Side chains at the interface of a nanobody and an archaeal MPN protein

The target, a Mov34/MPN/PAD-1 family protein from the DPANN group (possibly a single domain of it): MAWKIKHTVVHAILESAKHTYPDEFIALLGGNNKEQTITELVILPAIFGSEHAELRTDLLPFNANTVGSIHSHPGYSNRPSPEDLDTFAELGPIHLIVCEPFTEHNMAAYDQNGRKIQLQIVSEIQQK

The starting binder, a nanobody (VHH): QVQLQESGGGLVQAGGSLRLSCAASGSISSSNFMGWYRQAPGKQRELLASILVPGVPIYADSVKDRFTISRDNAKNTVYLQINSLKPEDTAVYYCNSVRFLRRGRIDAYWGQGTQVTVSS

The site on the target included a helical stretch bearing A12, E15, S16, H19 and T20, followed by a loop with the acidic D23 and E24. Beside these lay a hydrophobic patch formed by F25, I26, A27, L28, L41, I43 and L44. The target's loop from A53 to L55, together with H71, E83 and D84, completed the site. Both chains are numbered sequentially, so nanobody positions follow no antibody numbering scheme.

In the starting model, the binder's F33, S50, L52, I58 and F100 rested on the hydrophobic patch, while its V53 and V56 lay against the helix. In CDR3, R102 formed a salt bridge with target E24, and I106 made a backbone hydrogen bond with target L55. All structures were computed, and each mutation's effect was inferred from the predicted interface, with nothing measured. Each mutant was made from the current lead, the best design up to that point, and compared with it.

1. The I58T mutant was predicted to bind more weakly than the starting design. In CDR2, I58 had packed against the target's L41 and I43, and with threonine there the complex could not be modelled with confidence. Threonine keeps the branched shape of isoleucine but is smaller and carries a hydroxyl group, which probably made it a poor partner for two aliphatic side chains.

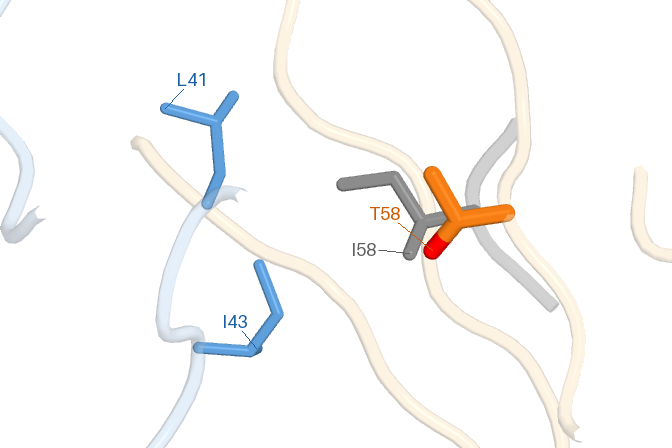
I58T laid onto the earlier pose near target L41 and I43, with the old side chain in gray, the new one in orange and target residues in blue. Here and below, any dashes link polar atoms that lie close in one sampled model; only those that persist from model to model count as bonds in the text.

2. D107E was expected to give a much weaker binder. The CDR3 residue D107 had sat close to a like charge, the target's E54, and the mutant had no reliable pose. Glutamate keeps the negative charge and extends its reach, so it may have aggravated the repulsion. A substitution that looks conservative can still matter when the original residue already has an awkward neighbour.

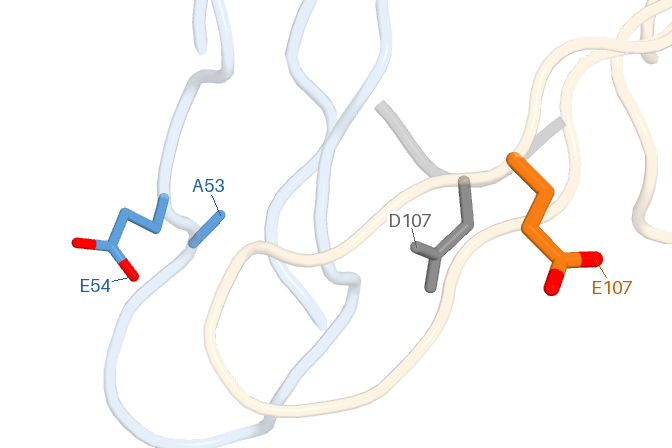
D107E beside target A53 and E54.

3. With V98D, the predicted binding was weaker. V98, in CDR3, had only grazed the target's I43 and L44, and the aspartate mutant could not be placed with any certainty. A carboxylate is costly to strip of water, and these hydrophobic neighbours could offer no side-chain hydrogen bonds in return, which may explain the result.

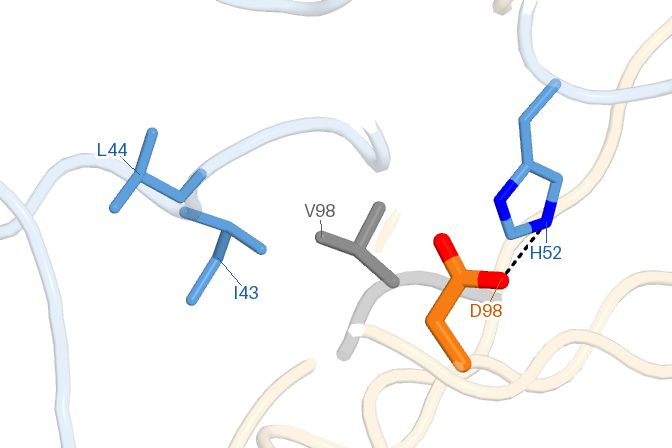
V98D with target I43, L44 and H52.

4. F33W was also expected to be a weaker binder. The phenyl ring of F33, in CDR1, had lain on the target's F25, A27 and I43, at the heart of the hydrophobic patch. No trustworthy pose emerged for the mutant. Tryptophan is aromatic too, but its larger ring system and polar NH may have matched this surface less well.

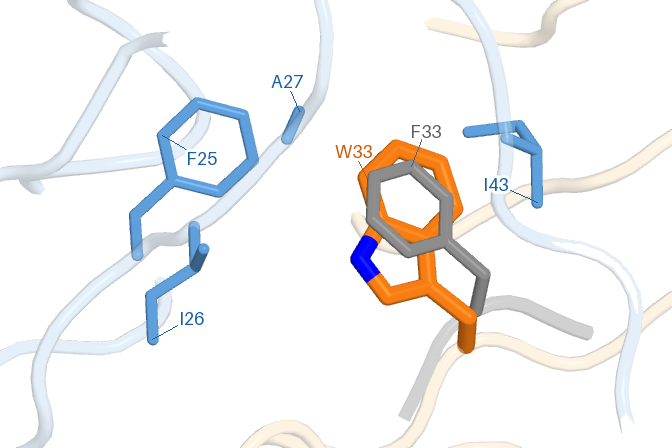
F33W among target F25, I26, A27 and I43.

5. The mutation I106A led to a prediction of weaker binding. I106 had joined CDR3 to the target's L55 through a hydrogen bond between the two backbones, and the mutant's placement was uncertain. Alanine can make the same bond, so that contact alone did not explain the loss. The isoleucine side chain perhaps helped to shape the loop or to cover nearby nonpolar surface.

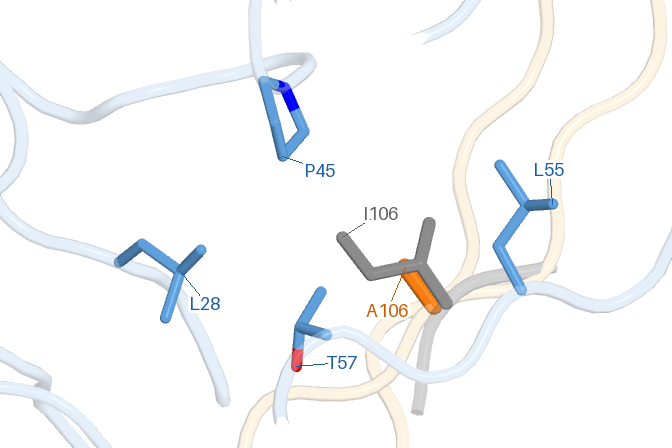
I106A laid onto the earlier pose, with target L28, P45, L55 and T57.

6. R102T was predicted to bind more weakly. The binder's R102 had reached from CDR3 to form a salt bridge with target E24, whereas the mutant yielded no dependable model of the complex. Threonine is short and neutral, and losing a long, positive side chain beside an acidic surface was the likely cause. None of the mutations so far was kept.

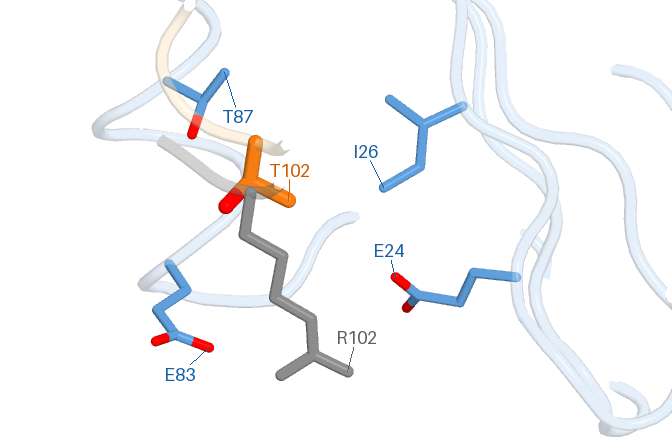
R102T laid onto the earlier pose, with target E24, I26, E83 and T87.

7. S31K was expected to be a stronger binder. S31, in CDR1, had made only glancing contact with the target's T20, D23 and E24. The lysine packed against T20 and D23, hydrogen-bonded to the T20 backbone and formed a salt bridge with D23. Elsewhere, the binder's S30 gained a backbone hydrogen bond to target H19, its L52 packed on H19, and its R99 also paired with D23. Lysine seemed to suit this spot because its hydrocarbon stem could lie along the surface while its charged tip reached the acid. The mutant became the current lead.

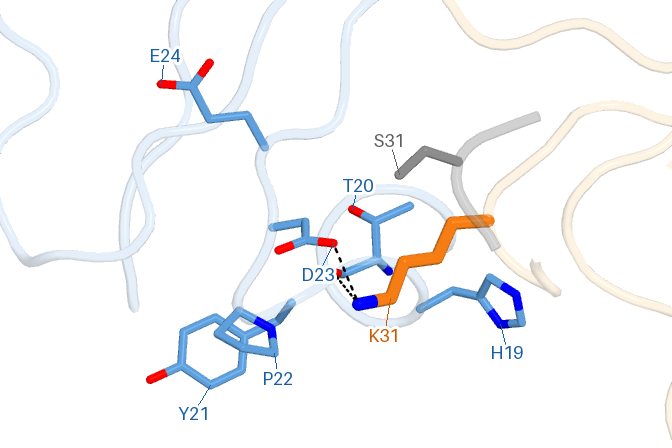
S31K beside the target stretch from H19 to E24, including T20 and D23.

8. For Y109S, the prediction was much weaker binding than for the current lead. Y109, at the end of CDR3, had packed against target E51, and the serine mutant could not be positioned reliably. Serine retains a hydroxyl but none of the ring's broad surface. The size of the effect suggested that the tyrosine might also have supported the loop's conformation.

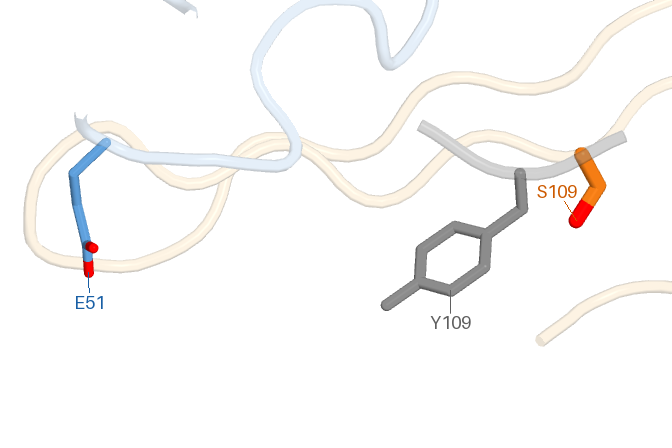
Y109S next to target E51.

9. G104M was expected to produce a far weaker binder. G104, in CDR3, had only brushed the target's A53 and L55, and the methionine mutant gave no convincing pose. Such light contact explained little by itself. Glycine, however, permits backbone angles and close approaches that other residues disfavor, and the loop may have depended on these.

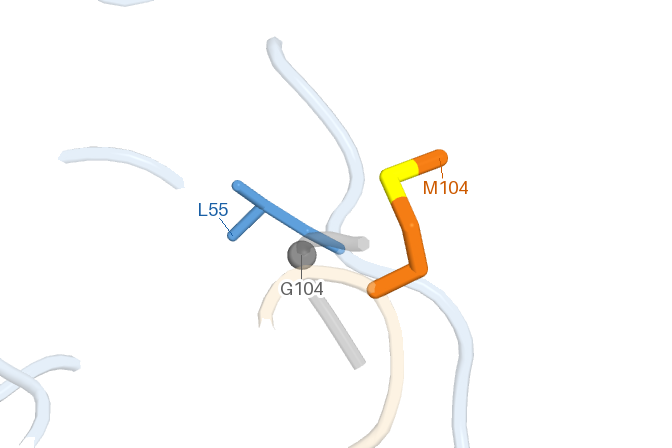
G104M laid onto the earlier pose near target L55.

10. The L101A mutant was predicted to bind more weakly. L101, in CDR3, had been in marginal contact with target I26, while the alanine just reached target D23 in a shifted pose. The binder's framework residues E46, L47 and D61 picked up contacts with the target's F62, P61 and T39, respectively. Meanwhile, binder K31 lost its packing on T20 and its salt bridge with D23, and binder L52 came off F25. The leucine may therefore have helped hold the binder in register despite touching the target so little.

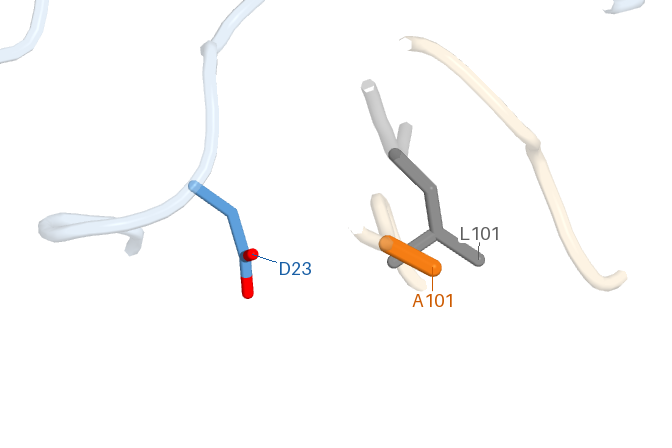
L101A near target D23, with the old binder laid onto the new pose.

11. G104K was expected to be a weaker binder. Where glycine had hardly met the target's A53 and L55, lysine packed on I26 and H71 and formed a salt bridge with D84. The pose moved, and the binder's K31, F33 and L47 found new contacts with the target's Y21 backbone, S16 and V42, respectively. Again K31 lost its packing on T20 and its bridge to D23, and L52 left F25. An attractive local interaction apparently did not repay the disturbance to the rest of the interface.

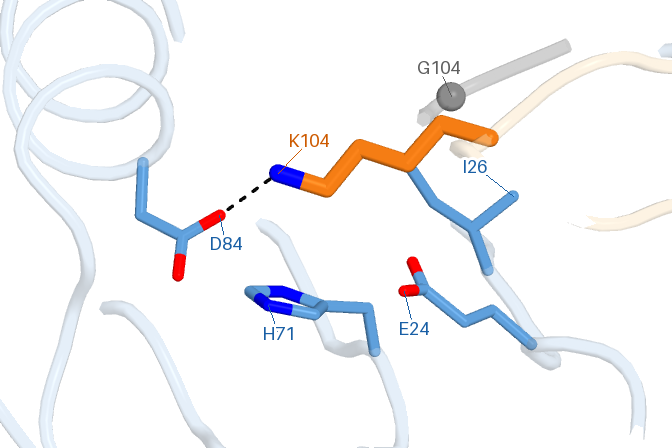
G104K with target E24, I26, H71 and D84, the old binder being laid onto the new pose.

12. A108H was predicted to bind more tightly. In CDR3, A108 had packed against target A46, whereas the histidine made only faint contact with target A53 and L55. These contacts did not account for the improvement, although an effect on the shape of the loop was possible. The mutation was carried forward, making S31K/A108H the current lead.

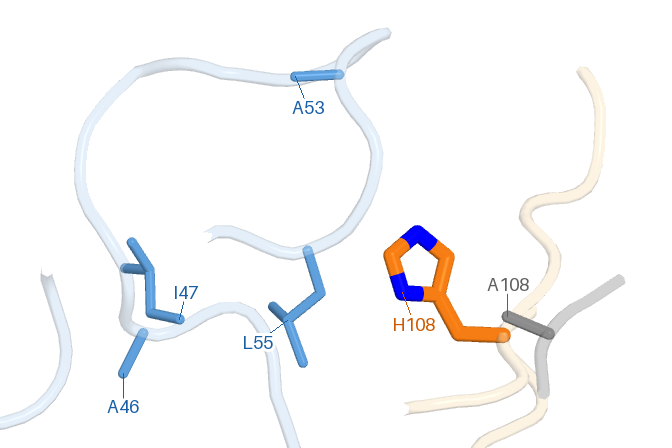
A108H with target A46, I47, A53 and L55.

13. With G104W, the expected result was a much weaker binder. In the current lead, G104 only skimmed target T57. Tryptophan packed on the target's I26, L55, H71, E83 and T87, hydrogen-bonded to D84 and made a backbone bond with L55. The pose shifted, with binder R102 now packing on E24, and binder I106 and H108 bonding to the backbones of target A53 and S50. Methionine, lysine and tryptophan had thus all fared worse than glycine, suggesting that the loop sat best without a large side chain here, whatever contacts it offered.

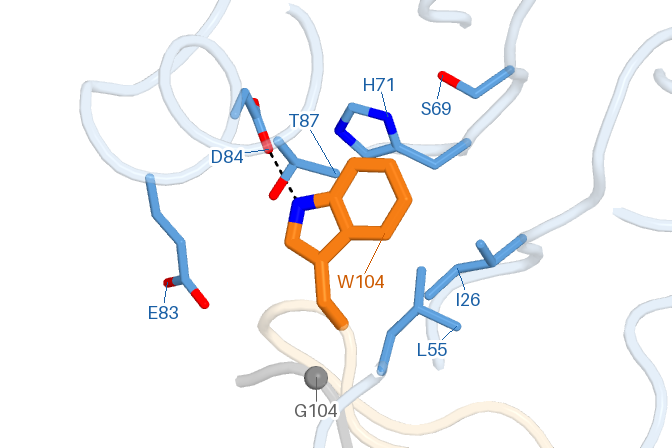
G104W among target I26, L55, H71, E83, D84 and T87, with the old binder laid onto the new pose.

14. S30V was predicted to bind far more weakly. S30, in CDR1, had made a backbone hydrogen bond with target H19, but the valine kept no consistent contact with the target. The pose also shifted, and binder I58 lost its packing on target L41. Valine branches close to the main chain and may have disfavored the local conformation that allowed the hydrogen bond.

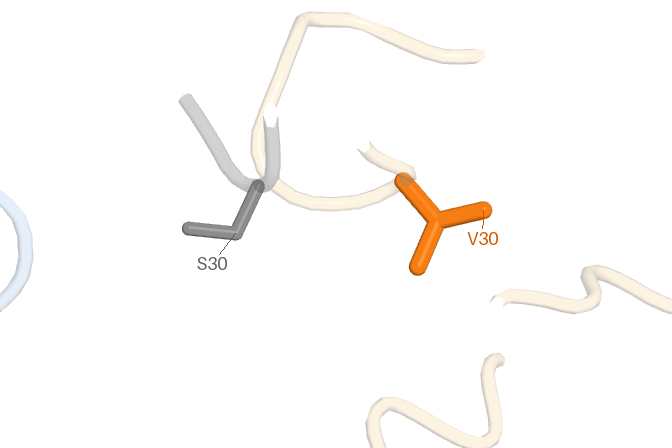
S30V with the old binder laid onto the new pose and no target residue close enough to be drawn.

15. The mutation I58P gave a design expected to be a much weaker binder. I58 had packed on target L41, while proline made no lasting contact and the nanobody adopted a different pose. Proline lacks isoleucine's reach and has no backbone NH, so it may also have distorted this part of CDR2. Together with I58T, the result pointed to a need for a sizeable aliphatic side chain here.

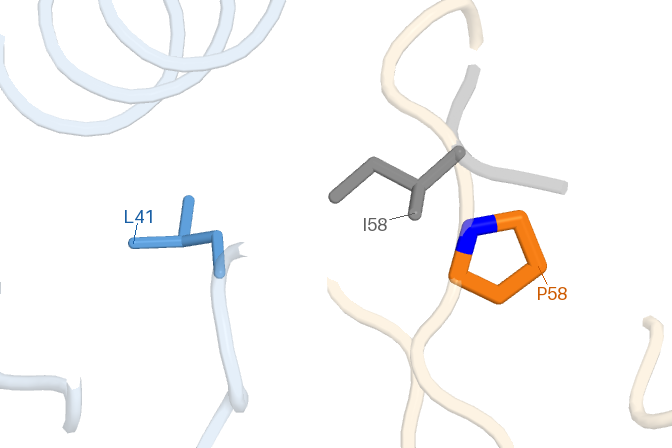
I58P near target L41.

16. For F33H, binding was predicted to be much weaker. Histidine packed on the target's F25 and I43, just as phenylalanine had, but the pose shifted. Binder V98 gained packing on target L44, and binder K31 lost its hydrogen bond to the T20 backbone. A smaller, more polar ring probably complemented the patch poorly even while touching the same residues. Since tryptophan had also fared worse, both ring size and nonpolar character seemed to matter.

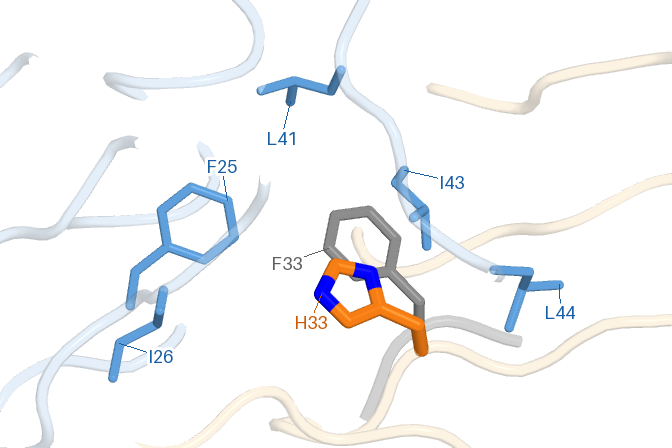
F33H with target F25, I26, L41, I43 and L44.

17. The F100L mutant was expected to be a stronger binder. F100, in CDR3, had packed on the target's I26 and L28, and leucine packed on I26 and A27 instead. Nearby, binder R99 gained a hydrogen bond to the backbone of target E24, and binder R102 packed on E24. The smaller side chain remained hydrophobic and may have let the loop settle closer to the acidic edge of the site. S31K/F100L/A108H became the current lead.

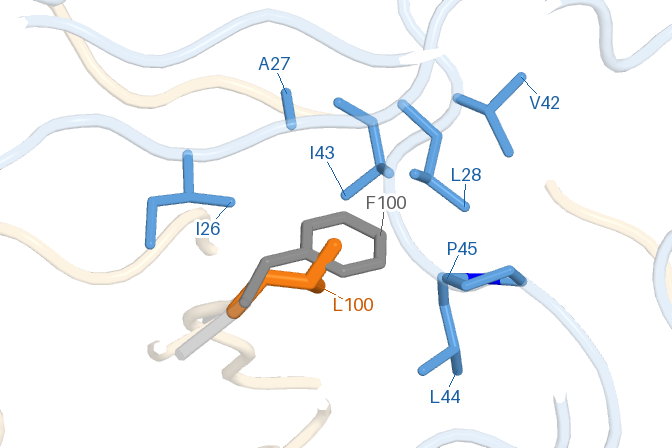
F100L with target I26, A27, L28 and the stretch from V42 to P45.

18. K31S, which restored the original residue, was predicted to bind more weakly. Serine still packed on target T20, but the lysine's hydrogen bond to the T20 backbone was gone, as were its packing and salt bridge with D23. The reversal supported the view that lysine's length and charge remained useful alongside the later mutations, and K31 was retained.

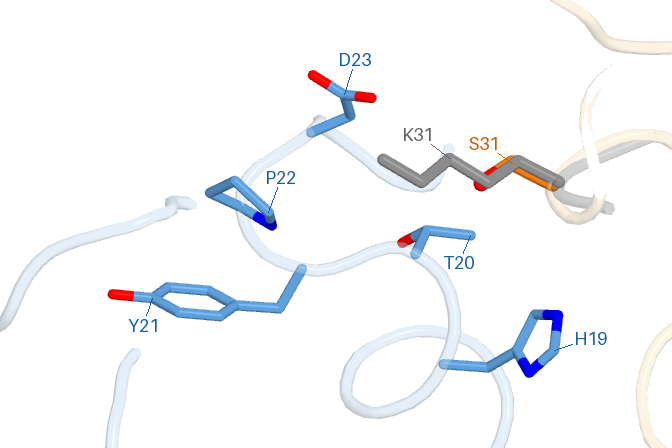
K31S beside target H19, T20, Y21, P22 and D23.

The best design overall was S31K/F100L/A108H, which was predicted to bind far more tightly than the starting nanobody and had a confidently modelled interface.

Its sequence: QVQLQESGGGLVQAGGSLRLSCAASGSISSKNFMGWYRQAPGKQRELLASILVPGVPIYADSVKDRFTISRDNAKNTVYLQINSLKPEDTAVYYCNSVRLLRRGRIDHYWGQGTQVTVSS

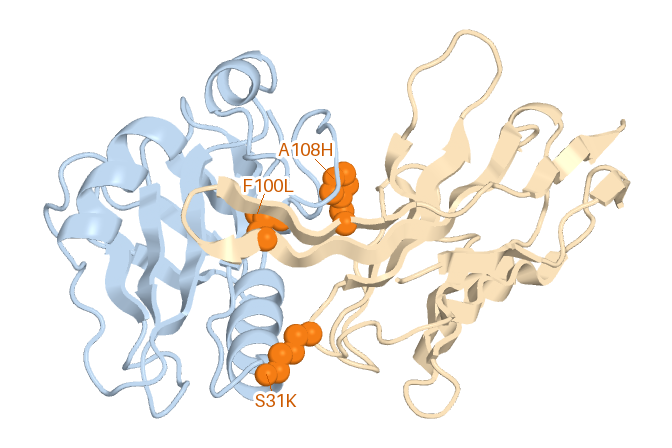
The whole final complex, with the target in pale blue, the binder in pale orange and the side chains changed by S31K/F100L/A108H as orange spheres.

Taken together, the predictions favored well-fitted nonpolar side chains over the target's hydrophobic patch. These were phenylalanine at binder position 33 against F25 and I43, isoleucine at 58 against L41 and I43, and leucine at 100 against I26 and A27. In the final model, the binder's L52, V53 and V56 covered the helix, and its framework residues Y37 and W110 packed on target L44, although none of these was varied.

Around that core, the predictions favored long, positive side chains facing the target's acids. Binder K31 and R99 paired with D23, R102 with E24 and D84, and R103 with E83. Of these, only positions 31 and 102 were tested by mutation. Backbone hydrogen bonds completed the interface, linking binder S30 to H19, G104 to L55 and I106 to A53. Histidine was preferred to alanine at binder position 108, for reasons that remained unclear.

The predictions argued against polar or charged replacements facing the hydrophobic patch, a different ring at binder position 33, valine at 30, proline at 58, and a longer acid at 107 near target E54. They also disfavored trimming the binder's L101, I106 or Y109, or replacing G104 with a large residue. New contacts that came with a shifted pose consistently accompanied weaker predicted binding.